The binder covers a patch of loops on a DUF1573 domain-containing protein from Bacteroidota. Prolines and other hydrophobic side chains lie there among charged ones, and the 91-residue minibinder meets them mainly with its first helix. All structures and binding changes here are computed by a model, not measured.

Target sequence: MKFKSEIHDFGNIRQNVPAEVEFTFKNTGKEPIILQRVQASCGCTTPSYSKDPILPGKTGSVKASYNAAAAGNFNKSITVFSNIGTKVLTIKGNVEKAPESSVPQNSSMIKTN

Starting binder: GPPSPDAPQAVVNKNGDIVPAEDEKKPNPTETRQILMLILWKYEKQGIKKKKVKFNFMGKTIEVEVIEVSKDKKTIAFKYNGKEYQIKIPQ

Predicted starting complex, target first:
Amino acid sequence: MKFKSEIHDFGNIRQNVPAEVEFTFKNTGKEPIILQRVQASCGCTTPSYSKDPILPGKTGSVKASYNAAAAGNFNKSITVFSNIGTKVLTIKGNVEKAPESSVPQNSSMIKTN
Amino acid sequence: GPPSPDAPQAVVNKNGDIVPAEDEKKPNPTETRQILMLILWKYEKQGIKKKKVKFNFMGKTIEVEVIEVSKDKKTIAFKYNGKEYQIKIPQ
Repeated sequence: MKFKSEIHDFGNIRQNVPAEVEFTFKNTGKEPIILQRVQASCGCTTPSYSKDPILPGKTGSVKASYNAAAAGNFNKSITVFSNIGTKVLTIKGNVEKAPESSVPQNSSMIKTN
Repeated sequence: GPPSPDAPQAVVNKNGDIVPAEDEKKPNPTETRQILMLILWKYEKQGIKKKKVKFNFMGKTIEVEVIEVSKDKKTIAFKYNGKEYQIKIPQ
């Protein structure tokens, strides 16, 4: 299976705004490819993948949604298990911290967080 | 010969086995669709004169004897482990 790209850099993304990527690949072999399981290195990444067999010459995909809950730099792996072997994909980037000012100054004047 | 009109529908169970739909409480619809697509692809690739189709699925070698493929290619009748099945691709 030949991926167009095996690494995706989201760049700078906002905290708590899910970032999504689709890794596409072509079946360059002679036999159908069945994606069996896709495993993210952390629970912060939600993967999904093509369920139908990818016939010779056809394209399949592996998608990943990164929840961006933790601020800072990240580098996460996604392991793709198939009938023809294993492939590791990478997502990376930097989560910019959300504003922490969530306490309004209206009628709640006694609260000083 | 022509397919048995009473042949049960096939499903794939959690162990990757082809079983009658009426015998399975927890069929795997994804794997059921996958195995049907593999049977059809292999049957068409090797030519319709070869009725026996063999391929690997979930670490097992599956061998079926294709009895008939419907003209719209949405239904296939086949024999597996001495049992006759008729299966329809979910739409």

Each round makes replacements in the binder and compares the variant with the baseline, the best design so far.

Round 1. Binder S4 lies in a loop and makes no lasting contact with the target. Statement: S4Y would impair recognition of the target. True?

Prediction: True, recognition would be impaired. The tyrosine finds no partner either, so the contacts do not explain the loss. The starting design remains the baseline.

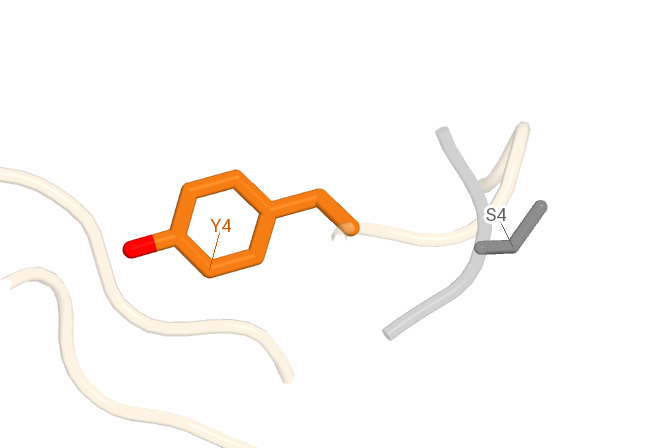
S4Y, with no target residue near enough to draw; close-ups show the old side chain in gray, the new one in orange and target residues in blue. Only one of the repeated predictions is pictured each time, with dashes for its possible hydrogen bonds; some don't hold up in repeat predictions, and the text doesn't count them.

Round 2. On the helix, binder R33 forms a salt bridge with target D52, while binder Q34 hydrogen-bonds to the backbone of target K51 and rests against target P53. Binder F57, on the third strand, touches target I34. Would the R33G, Q34D, F57M variant outcompete the baseline for the target?

Prediction: No, plausibly it would lose by a wide margin. The model cannot place it reliably. Glycine cannot form the salt bridge and aspartate lacks glutamine's hydrogen-bond donor, but the blame cannot be divided among the replacements.

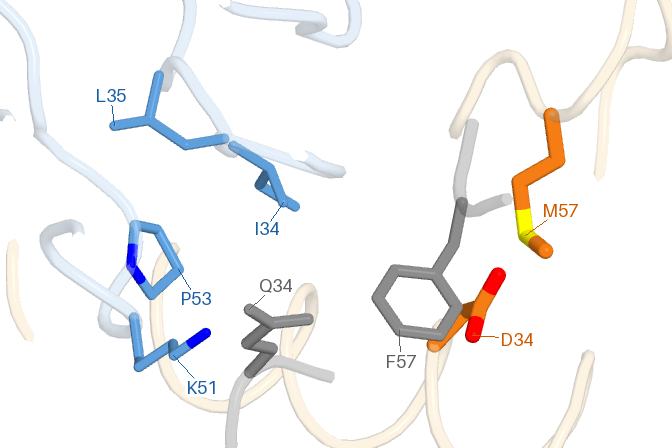
Q34D and F57M, overlaid on the baseline pose, with target I34, L35, K51 and P53.

Round 3. Binder K45 sits on the helix without a stable target contact. How would K45Y change the interaction with the target?

Prediction: It would weaken it, and the lysine stays. The tyrosine gains no contact. Removing a positive charge near target E31 may be the cost, though no direct interaction is lost.

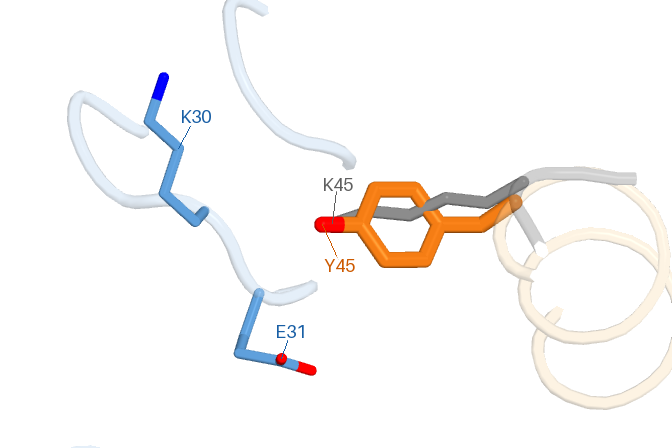
K45Y with target K30 and E31.

Round 4. Binder Q34 reaches the backbone of target K51 and the ring of target P53. Will Q34L let the binder engage the target more strongly?

Prediction: No, far less strongly, and no dependable binding arrangement emerges. Leucine is close to glutamine in size but its side chain cannot hydrogen-bond, which suggests that the link to the target backbone matters.

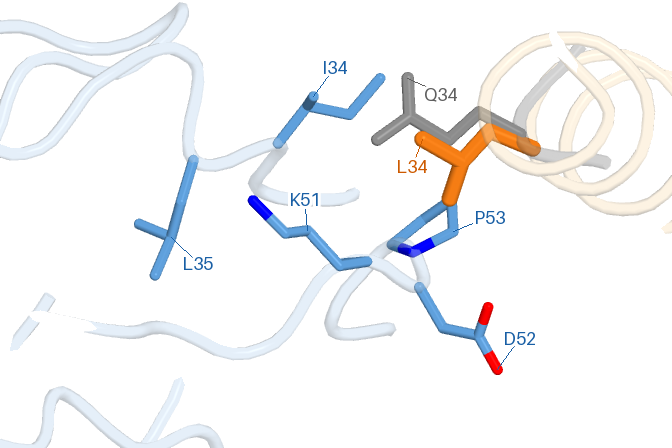
Q34L, overlaid on the baseline pose, with target I34, L35, K51, D52 and P53.

Round 5. Binder L38, on the helix, nestles among target P32, I34 and P53. Does L38D sacrifice binding strength?

Prediction: Yes, a great deal of strength is sacrificed, and the binder's position becomes uncertain. A carboxylate here would probably have to shed its water among nonpolar side chains that offer nothing in return.

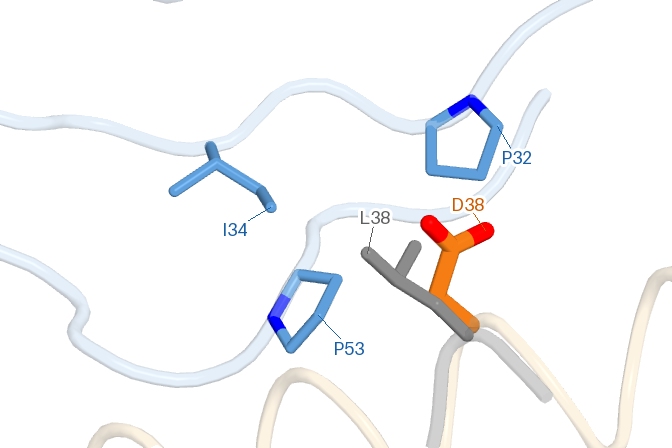
L38D, overlaid on the baseline pose, with target P32, I34 and P53.

Round 6. Binder M37 lies across target D52 and P53. Its helix neighbours Q34 and L38 also touch that proline, with Q34 bonding to the target backbone. Is the combination Q34S, M37F, L38M likely to be harmful to binding?

Prediction: Yes, likely very harmful. The model settles on no trustworthy complex. Serine may be too short to reach the backbone, and the other replacements reshape the surface around target P53, but their effects cannot be separated.

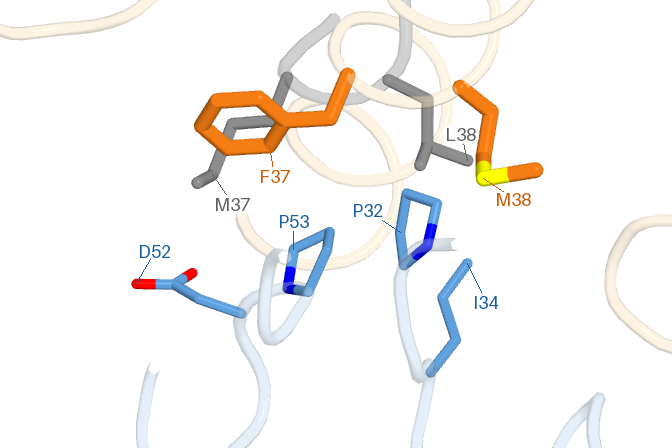
L38M and M37F with target P32, I34, D52 and P53.

Round 7. Binder R33 and M37 both meet target D52. Further along the helix, binder W41 spreads over target E31, P32, L55 and P56. Statement: R33G, M37F and W41I together would impair recognition of the target. True?

Prediction: True, recognition would be severely impaired, leaving the docking in doubt. The salt bridge is removed, and isoleucine offers much less surface than tryptophan. Either could matter, as could the rigid ring at binder position 37.

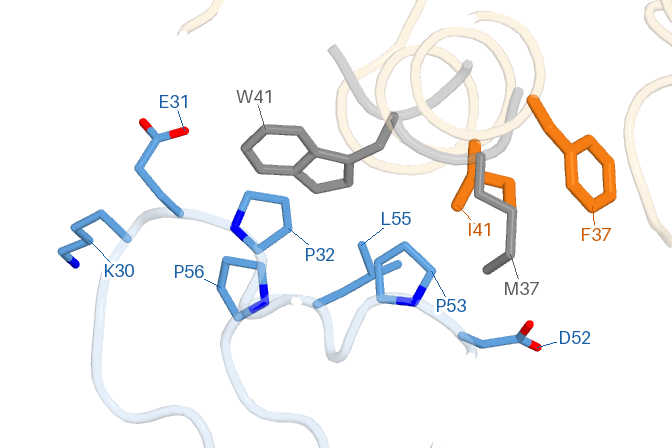
W41I and M37F, overlaid on the baseline pose, with target residues including P32, D52, P53, L55 and P56.

Round 8. Binder Q34 combines a hydrogen bond to target K51 with a contact to target P53. Would the Q34I variant outcompete the baseline for the target?

Prediction: No, plausibly it would lose. The new isoleucine touches target I34 and P53, but the hydrogen bond is gone and binder F57 loses its contact with target I34. Hydrophobic contact seems only a partial substitute for the bond. Why isoleucine fares less badly than leucine is unclear.

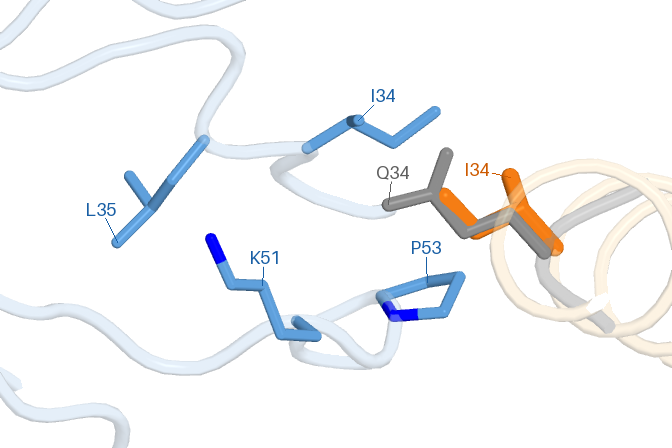
Q34I with target I34, L35, K51 and P53.

Round 9. Binder Q34 uses a long side chain to reach target K51 and P53. How would Q34A change the interaction with the target?

Prediction: It would weaken it greatly, with no reliable placement. Alanine suits a helix and is unlikely to clash, so the probable cause is the loss of glutamine's own interactions.

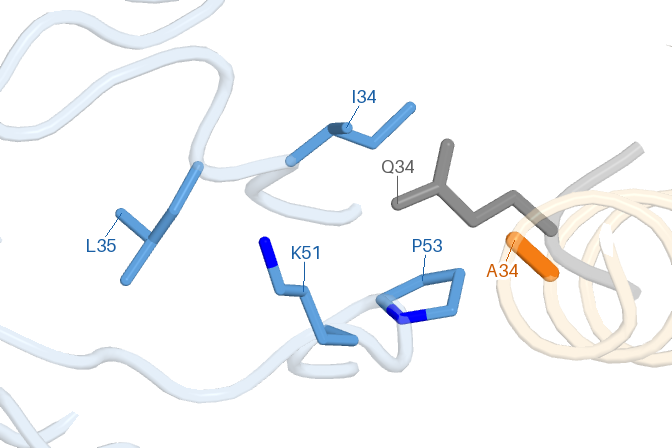
Q34A with target I34, L35, K51 and P53.

Round 10. On the helix, binder L36 has no persistent target contact, M37 covers target D52 and P53, and W41 covers target E31, P32, L55 and P56. Will L36F, M37Y and W41Y let the binder engage the target more strongly?

Prediction: No, much less strongly, and the model is unsure where the binder sits. Tyrosine is bulkier than methionine and smaller than tryptophan, so the fit may suffer at both places. No single replacement can be blamed.

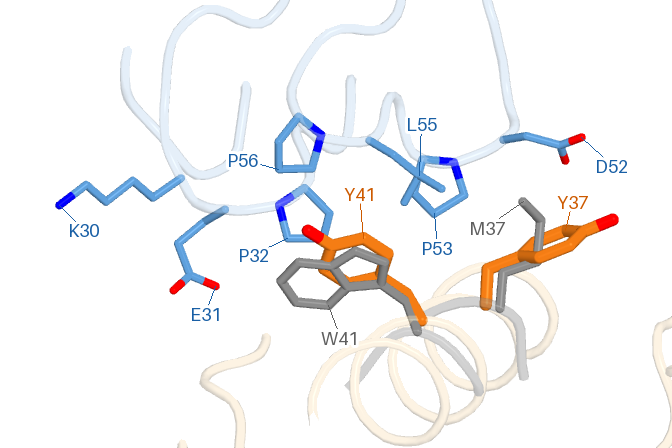
W41Y and M37Y with target residues including E31, P32, D52, P53, L55 and P56.

Round 11. Binder Q34 bonds to the backbone of target K51, binder L38 fills the space by target P32, I34 and P53, and binder K42, a helical turn further on, holds no regular contact. Does the combination Q34E, L38A, K42Q sacrifice binding strength?

Prediction: Yes, strength is heavily sacrificed, and no convincing complex forms. Glutamate keeps glutamine's shape but loses its donor group, while alanine would leave a hydrophobic gap. These are possible contributors, neither tested alone.

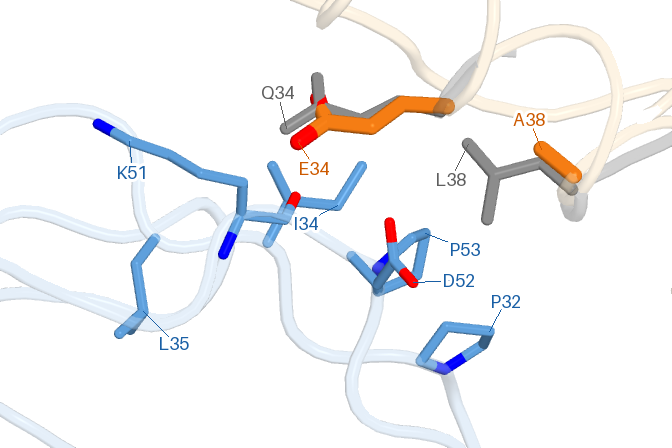
Q34E and L38A, overlaid on the baseline pose, with target residues including P32, I34, K51 and P53.

Round 12. Binder W41 lies over target E31, P32, L55 and P56. Neither binder K42 beside it nor K88 on the sixth strand stays in touch with the target. Is the combination W41I, K42F, K88I likely to be harmful to binding?

Prediction: Yes, likely very harmful, with the binding mode unresolved. Losing the tryptophan is the natural suspect, since it alone of the three has established contacts, but the round does not isolate it.

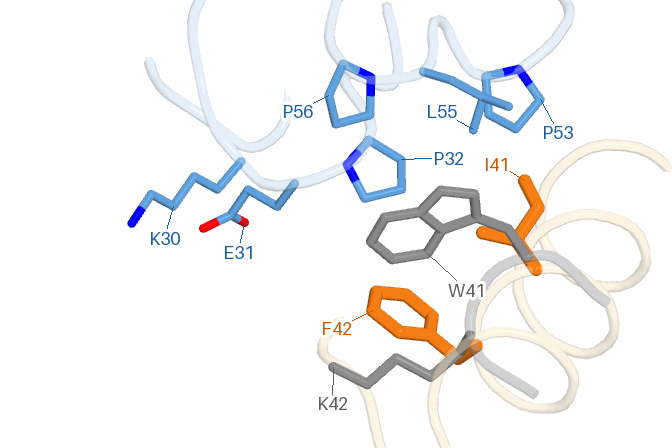
W41I and K42F with target residues including E31, P32, L55 and P56.

Round 13. Binder F57 leans on target I34 from its strand. Statement: F57H would impair recognition of the target. True?

Prediction: Not true; recognition stays about steady. Histidine only grazes target I34, while binder M58 picks up a contact with target Q36. That gain may offset the loss, or the phenylalanine may contribute little. With no clear improvement, the baseline keeps F57.

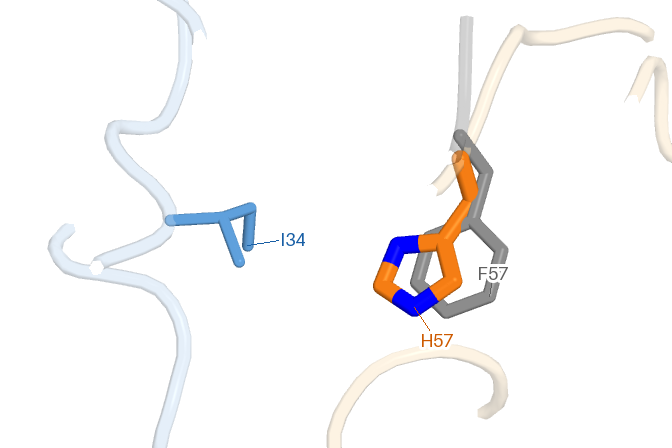
F57H with target I34.

Round 14. Binder R33 lies against target D52 and pairs with its charge. Would the R33Y variant outcompete the baseline for the target?

Prediction: No, plausibly it would lose badly. Its position on the target cannot be pinned down. Tyrosine offers bulk and a hydroxyl but no positive charge, which points to the salt bridge as important.

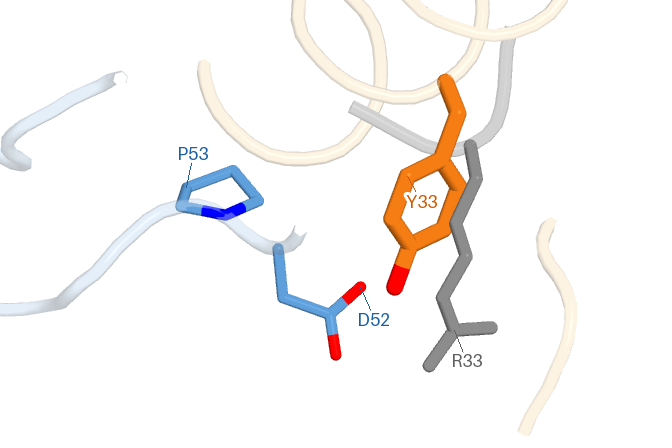
R33Y with target D52 and P53.

Round 15. The baseline still has binder R33 paired with target D52. How would R33T change the interaction with the target?

Prediction: It would weaken it sharply, again without a credible docked structure. A small polar side chain does no better than a large aromatic one, so arginine's charge and reach are probably what this site needs.

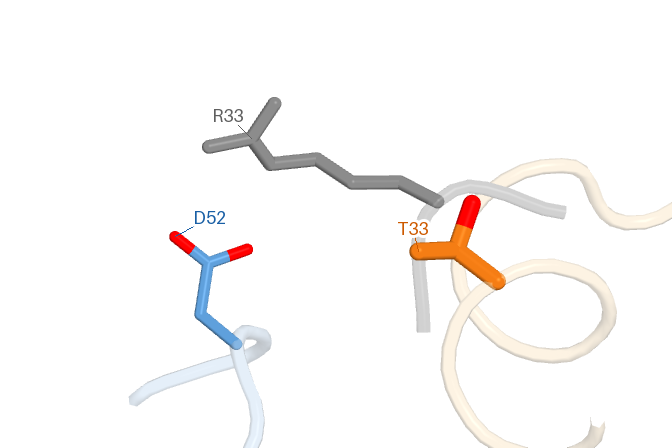
R33T with target D52.

Round 16. Binder Q34 meets target K51 and P53, binder L38 meets target P32, I34 and P53, and binder F57 also meets target I34. Will Q34Y, L38W and F57V let the binder engage the target more strongly?

Prediction: No, far less strongly, and the modelled arrangement is unreliable. Two large rings may crowd the centre of the interface while displacing the glutamine's hydrogen bond, though the individual effects are unknown.

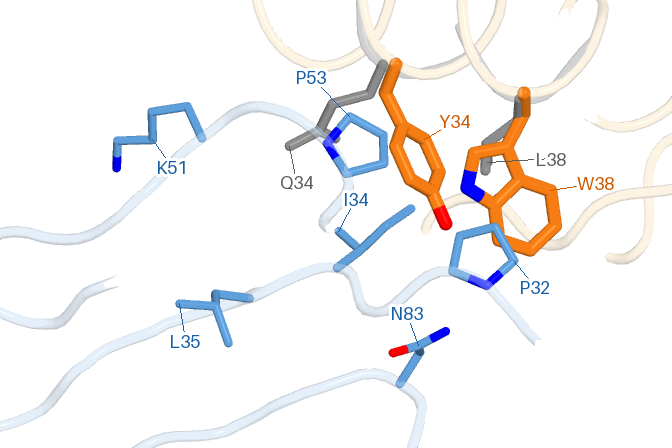
Q34Y and L38W, overlaid on the baseline pose, with target residues including P32, I34, K51 and P53.

Round 17. Binder K42 follows W41 on the helix and has no settled contact with the target. Does K42Y sacrifice binding strength?

Prediction: No, strength improves, and K42Y is carried into a new baseline. The tyrosine hydrogen-bonds to target E31 and lies against both E31 and P32. Its ring and hydroxyl appear to suit a spot where a proline adjoins an acidic residue. Glutamine and phenylalanine appeared here only alongside replacements of interface residues, so those rounds cannot show which feature matters more.

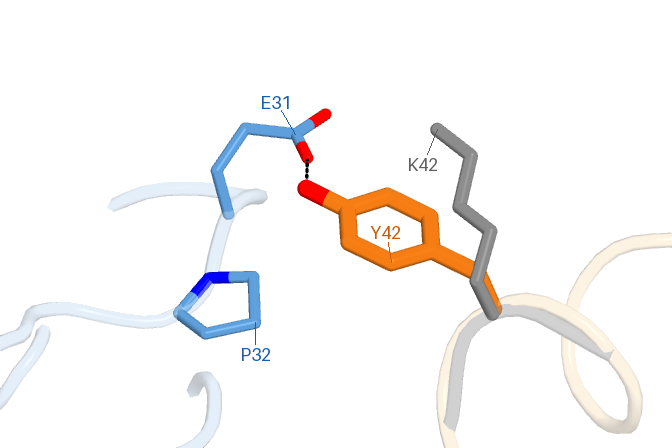
K42Y with target E31 and P32.

Round 18. Binder Q9 in a loop, binder E31 on the helix and binder E68 on the fourth strand all lack sustained target contacts. Is adding Q9L, E31Y and E68S to the baseline likely to be harmful to binding?

Prediction: No, likely beneficial, and all three are kept. None of the new side chains holds a target contact, so the interface does not directly explain the gain. Effects on the binder's fold or overall charge are possible, and no one replacement can take the credit.

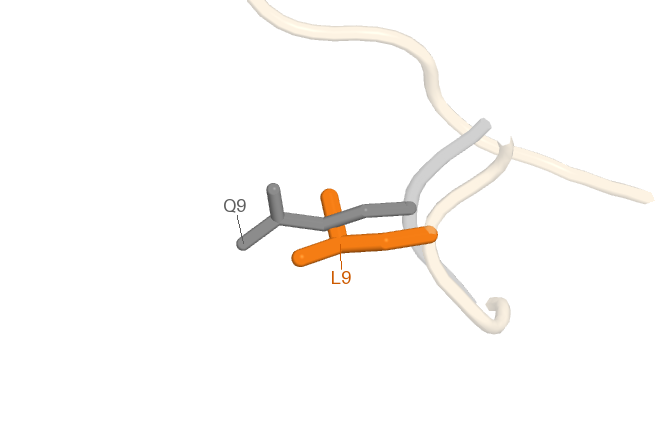
Q9L, with no target residue near enough to draw.

The best design overall carries Q9L, E31Y, K42Y and E68S. It is predicted to bind far better than the start, and the model is confident of its interface. Binder K45 now forms a salt bridge with target E31, while binder W41 no longer touches that glutamate but still covers target P32, L55 and P56.

Final binder: GPPSPDAPLAVVNKNGDIVPAEDEKKPNPTYTRQILMLILWYYEKQGIKKKKVKFNFMGKTIEVEVISVSKDKKTIAFKYNGKEYQIKIPQ

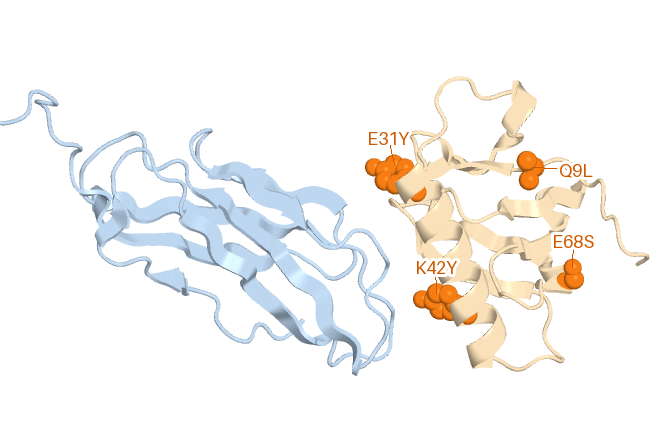
The whole final complex, with the target in pale blue, the binder in pale orange and side chains that differ from the start as orange spheres.

For this target, the predictions favor a helix with a hydrophobic centre and well-placed polar partners around it. The clearest preferences at binder positions are arginine at 33 for target D52, glutamine at 34 for the backbone of target K51, and a nonpolar side chain such as leucine at 38 for target P32, I34 and P53. Tyrosine at 42 extends the interface over target E31 and P32, and lysine at 45 supplies a countercharge for that glutamate.

Binder M37 and W41 are sensible to keep for their cover of the prolines and nearby side chains, although neither was replaced alone. Binder T30 touches target K51 but is untested, and binder position 57 tolerates histidine as well as phenylalanine.

The predictions argue against removing the charge at binder position 33, trading the amide at 34 for a hydrophobic side chain, or putting an acid at 38. They also caution against adding aromatic rings indiscriminately: tyrosine is favored at 42, where it finds complementary partners, but disfavored at 4, 33 and 45.